Side-chain changes in a minibinder for an RsiV family protein

The target was an RsiV family protein from Bacillales, possibly a single domain of it, with this sequence: MFHSINQQGYFQLGKTEVSSHYEIKNNQRGILSLTLSNFANMFPMAHPIDNLTSLTTDIRTGKIYQLKDLFKPNSPYVERISEHIKVQIKQRNLPLFKEFESIRPNQDFHIADKALIIFFQRYEIGPRPLGYPMFPISIYDLEDIIEEEGRLEL

Its site lay mostly on β-strands, where aromatic and aliphatic side chains were interspersed with polar ones.

The starting design was a 68-residue minibinder: EILDLYEAFDDNGNIKIVWYSREKKRLYYSDSNGDRQYYEIDSPDDIDYLDSDPLLNYYFFPLGEIDV

Here is the predicted structure of the unmutated complex.
């Protein structure tokens, strides 16, 4: 059972309390990957803060990874990742707003063990009950395009 | 090495994750190029006195410790 840490903060976005929760997704061989979720519901104005952020970094070298940094220069990683996601959308029968075409080149991600987890913000591709849609892709399935210098030692 | 993890907010709701190394006495953050940058800070108590971009006008909330 993981435990959510509620953080009471006060700032100009409607002067409401923010509830924050972080999870360590990877902490091996100097690679730290974590997610941070934030939620605040302003009653009665209903201007919620509802987002998920992530950080993936090599503590030893100081590298902060963007998605592109995981792959060889000029590799078709956007297309390769997008095709995996399309297959998963169909297999999971996900109710999206529209047909999924592609990720952004800087799409949100984190690393969990030997998987690259691509994720989307609430409402980014589908309705509220989908939450933050997440699509795990085995690092093995992408190993031919993974940059050796940017490769996470998983 | 023990890292103190922080969530940083500004008045516009922009959010950053920053972390402090007790061993190195450095507060780390990510710049726009994805490179780790830092401020040298003798104590976590000094974090509220930062006056440089990109952390200018951020409020810092501790999240926890990580042993890396």
């Amino acid at each position: 059972m993981f435990h959510s840490i509620n953080q009471q903060g006060y700032f100009q976005l409607g002067k409401t309390e923010v509830s924050s929760h972080y999870e360590i997704k990877n902490n091996q061989r100097g690679i730290l990957s974590l997610t941070l979720s934030n939620f605040a519901n302003m009653f009665p104005m209903a201007h919620p803060i509802d987002n998920l952020t992530s950080l993936t970094t090599d503590i030893r070298t100081g590298k902060i990874y963007q998605l592109k940094d995981l792959f060889k220069p000029n590799s078709p990683y956007v297309e390769r990742i997008s095709e995996h996601i399309k297959v998963q959308i169909k297999q999971r029968n996900l109710p999206l707003f529209k047909e999924f075409e592609s990720i952004r080149p800087n799409q949100d991600f984190h690393i969990a063990d030997k998987a690259l987890i691509i994720f989307f913000q609430r409402y980014e591709i589908g309705p509220r009950p989908l939450g933050y849609p997440m699509f795990p892709i085995s690092i093995y399935d992408l190993e031919d395009i993974i940059e050796e210098e940017g490769r996470l030692e998983l | 090495e023990i890292l103190d993890l922080y969530e940083a907010f500004d008045d516009n709701g922009n959010i950053k994750i920053v972390w402090y190394s007790r061993e190195k006495k450095r507060l780390y953050y990510s710049d726009s190029n994805g490179d780790r940058q830092y401020y040298e800070i003798d104590s976590p108590d000094d974090i509220d006195y930062l006056d440089s971009d990109p952390l200018l006008n951020y409020y810092f909330f501790p999240l926890g410790e990580i042993d890396v």

All structures and outcomes were computed predictions, and none was measured experimentally. In the starting model, binder strands 1 and 5 met target residues including Phe11, Tyr22 and Leu36, while strands 2 to 4 reached toward target Leu55 and Ile64. Each candidate was made from, and compared with, the best design so far, called the reference.

1. Val68→His changed the binder's last residue, which rested against target Ile59. Against the reference, this candidate lost heavily on predicted affinity. It could not be placed reliably on the target. A larger, polar ring may have been a poor substitute for valine beside an aliphatic side chain.

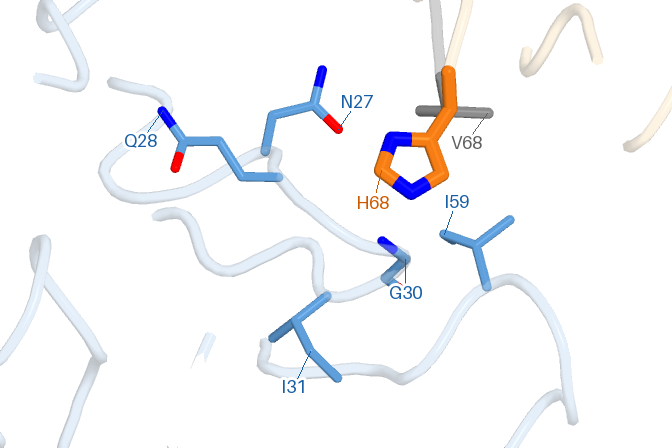
Binder Val68→His, with the old side chain gray, the new one orange, and target residues including Asn27 and Ile59 blue. Dashes in these pictures mark polar contacts in a single prediction; the text counts only contacts that most of the models share.

2. Gly13→Arg/Ile17→Phe altered binder strand 2, where Gly13 had no steady partner and Ile17 lay against target Leu36 and Leu55. This candidate was expected to bind far less tightly than the reference. No dependable binding arrangement emerged. Phenylalanine may have crowded the leucines, or the strand may have needed glycine's flexibility, but the changes were not separated.

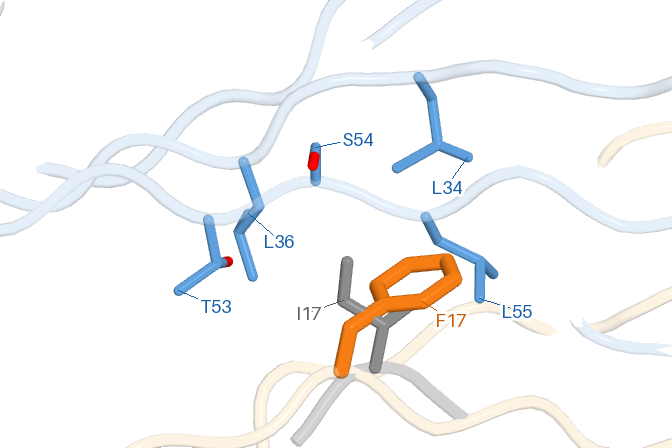
Binder Ile17→Phe with target Leu34, Leu36 and Leu55.

3. Glu7→Gln removed a charge from binder strand 1, where the glutamate hydrogen-bonded to target Ser20 and Asn38 and touched Leu36. Introducing it left predicted affinity about unchanged, and the reference stayed. Glutamine kept those interactions and reached target Phe11, while nearby contacts were both gained and lost. The charge seemed dispensable, probably because an amide could serve the same hydrogen-bond partners.

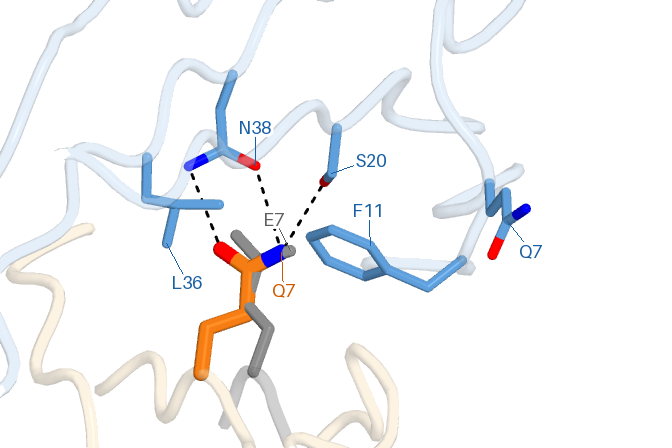
Binder Glu7→Gln with target Phe11, Ser20, Leu36 and Asn38.

4. Ile17→Met replaced only the binder residue lying on target Leu36 and Leu55. With this change, binding was predicted to be much poorer. The model gave no trustworthy contacts. Since methionine is also hydrophobic, the loss suggested that shape mattered: isoleucine is compact, and its β-branching favors a strand.

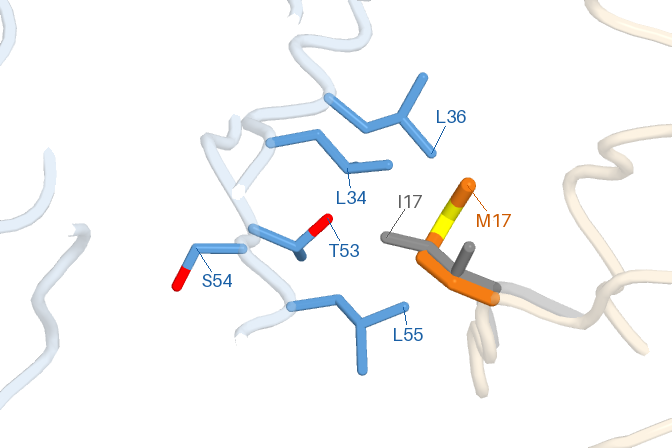
Binder Ile17→Met, overlaid on the reference pose, with target Leu36 and Leu55.

5. Ser30→Ile/Arg36→Leu/Ser52→Pro replaced three polar binder residues. Ser30 on strand 3 touched target Ile64, Arg36 on strand 4 touched target Gly62 and Ile64, and Ser52 sat in a loop without a regular partner. The candidate fell far behind the reference on predicted affinity. Its placement was uncertain, and the loss could not be assigned among added bulk, lost polarity and a stiffened loop.

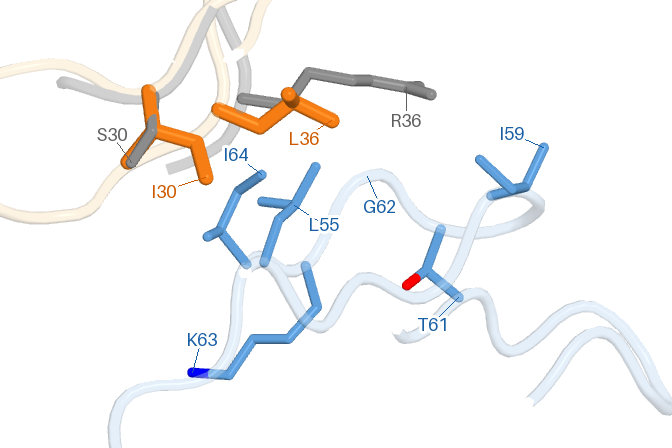
Binder Ser30→Ile/Arg36→Leu, overlaid on the reference pose, with target Gly62, Lys63 and Ile64.

6. Glu7→Asp shortened the binder side chain that bonded to target Ser20 and Asn38 and lay against Leu36. This candidate was expected to bind more tightly, and it became the reference. Aspartate kept the Ser20 bond and Leu36 contact but gave up the bond to Asn38. Binder Phe9 gained target Met42, and binder Ile17 gained target Ser54, so the shorter side chain may have let its neighbors settle closer.

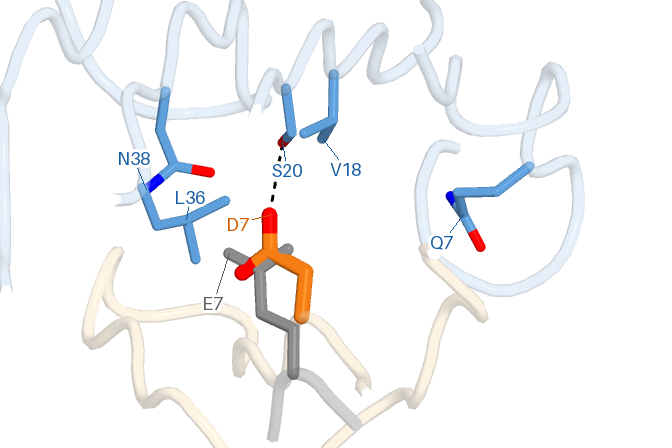
Binder Glu7→Asp with target Ser20, Leu36 and Asn38.

7. Glu65→Asp made the same shortening on binder strand 5, at a residue that only grazed target Tyr22. Introducing it sharply decreased predicted affinity. No reliable complex was obtained, and so faint a contact did not explain the loss. Aspartate's low preference for strands might have mattered here, although it had been no obstacle at position 7.

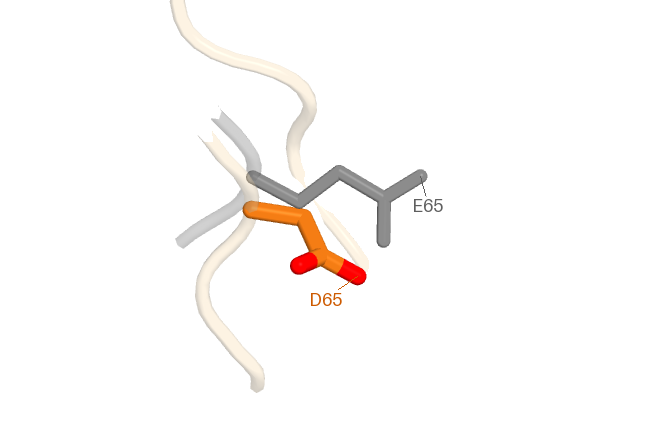
Binder Glu65→Asp, with no target residue near enough to be drawn.

8. Pro62→Thr changed a residue on binder strand 5 that had no lasting contact with the target. With threonine there, binding was predicted to be far poorer. The binder's position became uncertain. Contacts offered no explanation, which left an effect on the binder's own conformation as one possibility.

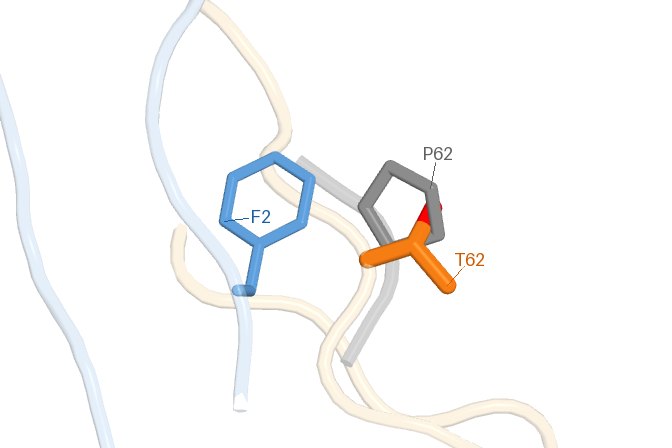
Binder Pro62→Thr, overlaid on the reference pose, with target Phe2.

9. Arg36→Met put a long, uncharged side chain where the binder's arginine lay against target Gly62 and Ile64. Against the reference, the candidate lost by a wide margin on computed affinity. It had no well-defined pose. Methionine resembles arginine's stalk but lacks its polar tip, which may have been useful beside this target loop.

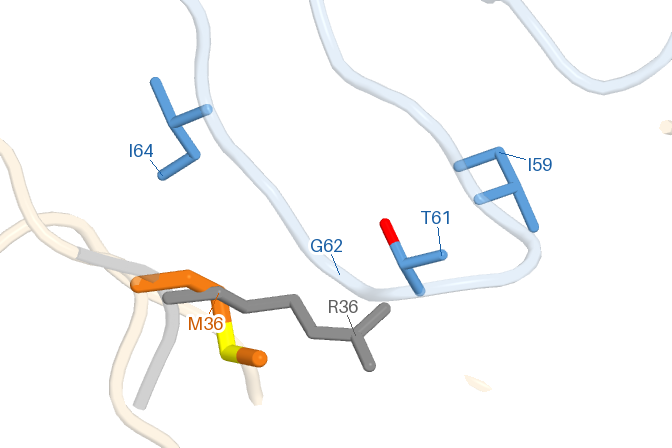
Binder Arg36→Met with target Thr61, Gly62 and Ile64.

10. Arg36→Tyr placed an aromatic ring at the same binder position, beside target Gly62 and Ile64. The candidate was expected to bind much less tightly than the reference. Its contacts could not be established. Together with the methionine result, this suggested that bulky, largely nonpolar side chains suited the position poorly, even with a terminal hydroxyl.

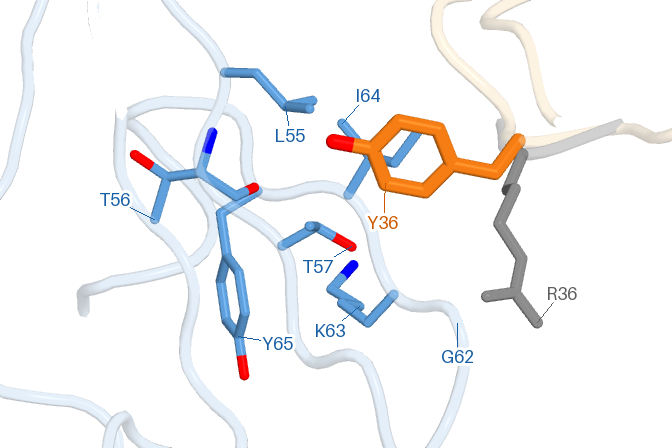
Binder Arg36→Tyr, overlaid on the reference pose, with target Gly62, Lys63 and Ile64.

11. Pro62→Leu returned to the binder proline that lacked a steady target partner. Introducing it increased predicted affinity, and it was carried forward with Asp7. Leucine made no steady contact either, so the interface did not explain the gain. Removing proline may have relaxed strand 5, but threonine had removed it too, so something particular to leucine, perhaps its shape or hydrophobicity, probably mattered.

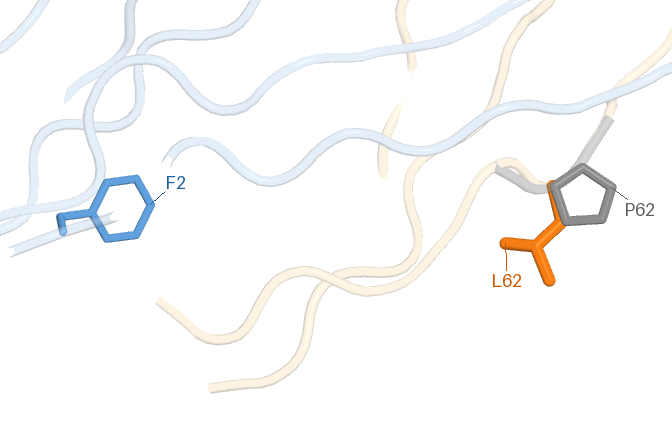
Binder Pro62→Leu with target Phe2.

12. Leu3→Met changed a residue on binder strand 1 that brushed target Leu32 and Ile59. With this change, modelled binding was much poorer. No convincing placement was found. Those light contacts hardly accounted for the loss, though a branched side chain may have steadied this end of the binder better than a flexible one.

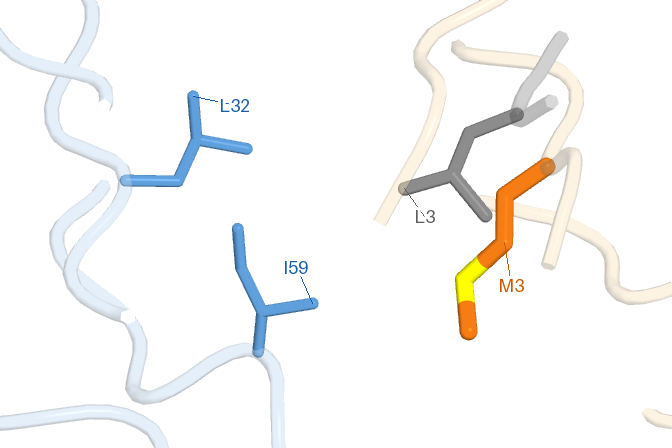
Binder Leu3→Met with target Leu32 and Ile59.

13. Leu3→Ile/Arg36→Ser changed both the binder residue brushing target Leu32 and Ile59 and the one lying on target Gly62 and Ile64. The candidate won on predicted affinity and became the reference. Ile3 stayed in light contact, whereas Ser36 touched target Lys63 and hydrogen-bonded to the backbone of Ile64. Binder Trp19 left target Leu55 for Thr57 and Ile59, forming a hydrogen bond to Thr57. A small polar residue may have allowed a closer fit to the loop, although neither change was tested alone.

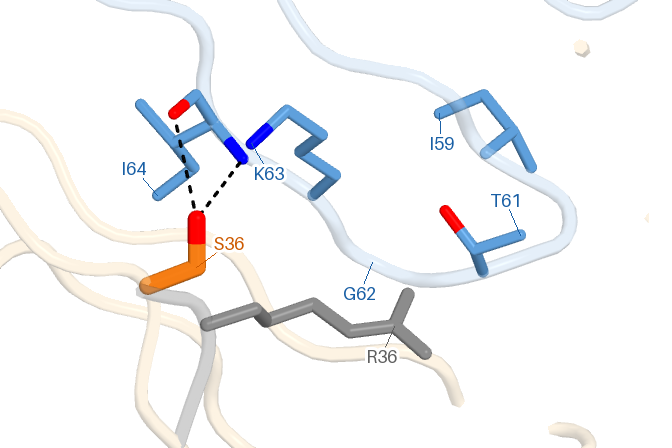
Binder Arg36→Ser with target Gly62, Lys63 and Ile64.

14. Asp7→Met/Ile15→Asn/Phe61→Met altered binder strands 1, 2 and 5. Asp7 had bonded to target Ser20, Ile15 had touched target Asn38, and Phe61 had rested on target Phe11. The candidate was expected to bind more tightly than the reference, and all three changes were kept. Met7 lay against target Val18, Leu36 and Asn38, Met61 spread over target Gly9, Tyr10, Phe11 and Val18, and Asn15 grazed target Thr53. Binder Tyr59 also reached Phe11. Flexible hydrophobic packing may have outweighed the lost hydrogen bond, but the gain belonged to the combination.

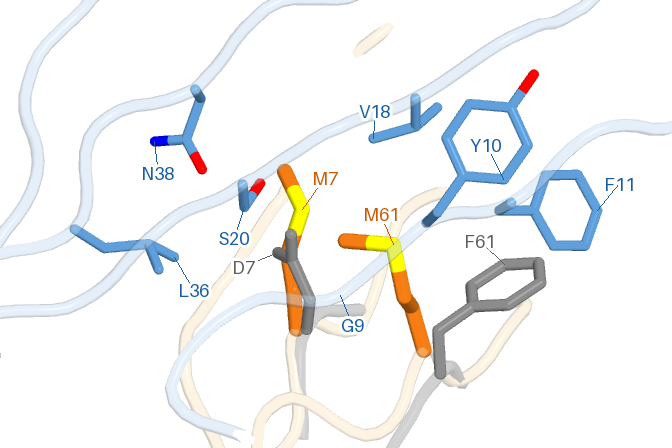
Binder Asp7→Met/Phe61→Met with target Gly9, Tyr10, Phe11, Val18, Leu36 and Asn38.

15. Asn15→Ile restored the original binder residue where asparagine lightly touched target Thr53. Introducing it greatly decreased predicted affinity. The complex was too uncertain for contacts to be read. Isoleucine had been tolerated in earlier references, so the value of asparagine apparently depended on its surroundings. Perhaps isoleucine competed for space with binder Met7, since each had touched target Asn38.

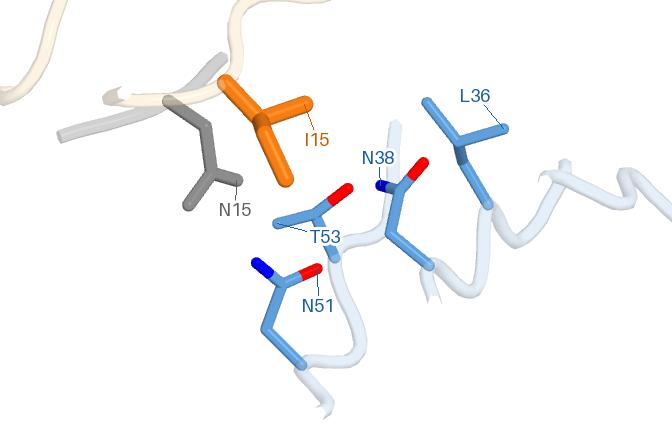
Binder Asn15→Ile with target Leu36, Asn38 and Thr53.

16. Lys24→Arg kept the positive charge of a binder loop residue that skimmed target Ile59 and Arg60. With this change, binding was predicted to be comparable, and the reference was retained. Arginine hydrogen-bonded to the backbone of both target residues, while binder Met7 lost target Val18. The effects may have offset each other, or the new bonds may have offered little over bonds to water.

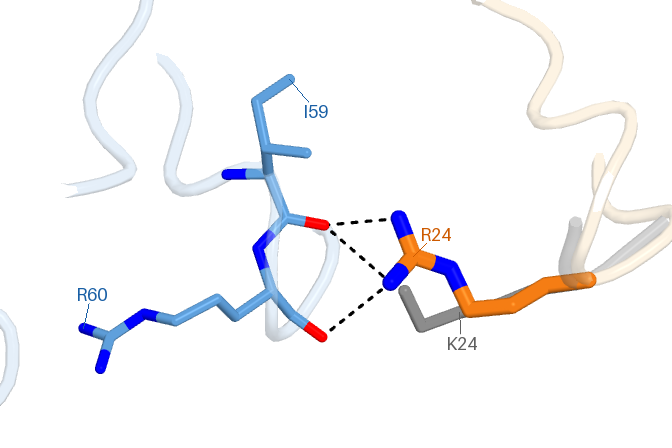
Binder Lys24→Arg with target Ile59 and Arg60.

17. Met61→Tyr replaced the binder side chain covering target Gly9, Tyr10, Phe11 and Val18. The candidate roughly tied with the reference on predicted affinity and was not adopted. The binder shifted, and Tyr61 met target Val18 and Met42. Binder Phe9 traded target Phe11 and Val18 for Met45, and binder Met7 lost Val18. Binder Asp11 formed a backbone-to-backbone hydrogen bond with target Ala46, and binder Asn15 bonded to target Asn38. The new arrangement seemingly repaid what it cost.

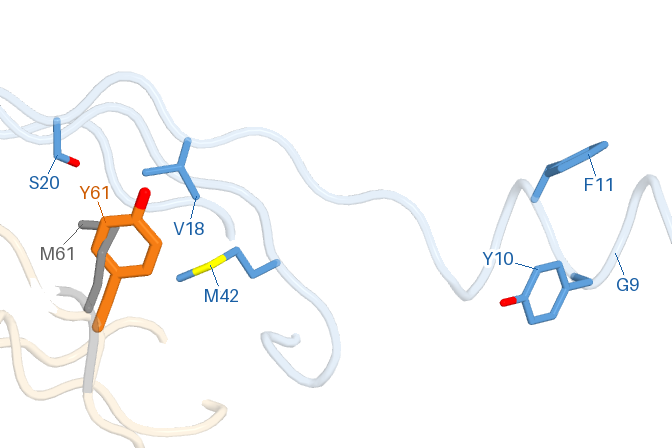
Binder Met61→Tyr with target Phe11, Val18 and Met42.

18. Trp19→Phe/Met61→Phe changed two parts of the interface. Binder Trp19, on strand 2, bonded to target Thr57 and lay against Thr57, Ile59 and Gly62, while binder Met61 covered target Gly9 to Phe11 and Val18. The candidate was expected to bind less tightly than the reference. Phe19 touched target Leu55, Thr57, Ile59 and Ile64 but had no ring NH to donate a hydrogen bond, and Phe61 retained only target Phe11. Neighboring contacts also rearranged, with binder Met7 and Phe9 both leaving target Val18. Either change could have caused the loss.

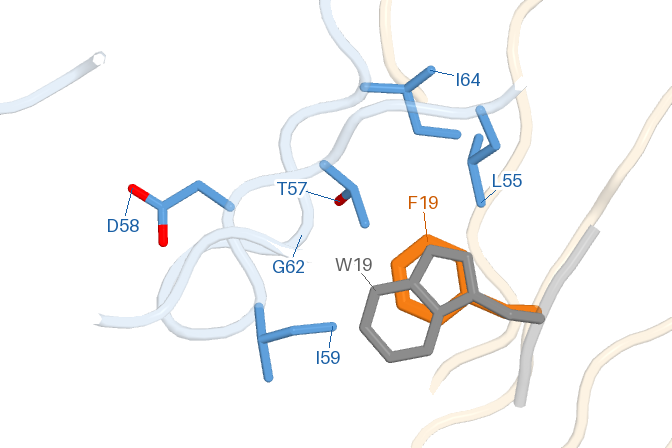
Binder Trp19→Phe with target Leu55, Thr57, Ile59 and Ile64.

19. Asp11→Lys/Lys24→Arg altered binder loop residues in marginal contact, the first with target Phe43 and the second with target Ile59 and Arg60. Introducing the pair left predicted affinity essentially unchanged, and neither was kept. Lys11 grazed target Met42, and Arg24 repeated its backbone bonds and leaned on Arg60, while binder Met7 again lost target Val18. Tolerance of a charge reversal suggested that position 11 was peripheral.

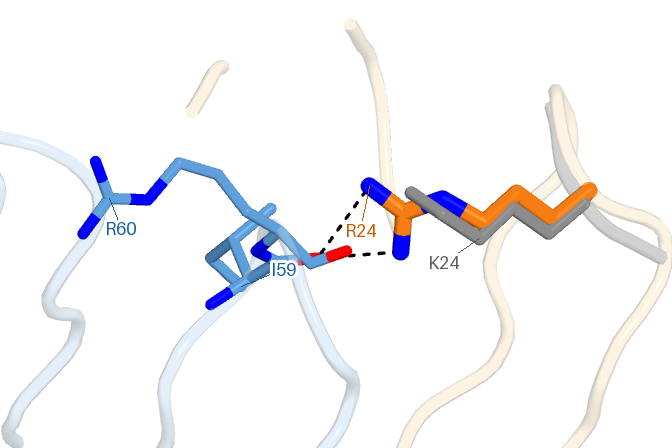
Binder Lys24→Arg beside target Ile59 and Arg60.

The best design overall was candidate 14, predicted to bind far better than the starting design and modelled with a confident interface. It carried Leu3→Ile/Glu7→Met/Ile15→Asn/Arg36→Ser/Phe61→Met/Pro62→Leu.

Its sequence was: EIIDLYMAFDDNGNNKIVWYSREKKRLYYSDSNGDSQYYEIDSPDDIDYLDSDPLLNYYFMLLGEIDV

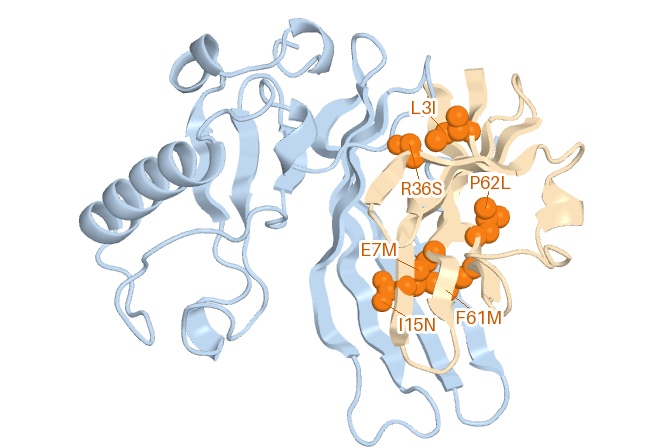
The final complex, with the target pale blue, the binder pale orange, and side chains that differ from the start as orange spheres.

For this target, the predictions favored a broad hydrophobic face with hydrogen bonds along its margin. Binder Met7, Phe9, Tyr59 and Met61 covered the region around target Phe11 and Val18, with tyrosine a comparable option at 61. Binder Leu5, Leu63 and Ile66 supplied aliphatic packing around target Tyr22, while β-branched Ile17 met target Leu36 and Leu55, and binder Val68 met target Ile59. Near the target's loop, the favored design used Trp19 to bond with target Thr57 and small, polar Ser36 to reach the backbone of target Ile64.

Binder positions with little direct contact also mattered: the predictions favored a branched aliphatic residue at 3, leucine at 62, glutamate at 65 and, once the methionines were present, asparagine at 15. They disfavored methionine at 3 or 17, bulky and largely nonpolar residues at 36, threonine at 62, aspartate at 65 and histidine at 68, and they gave no clear reward for extra hydrogen bonds from loop position 24.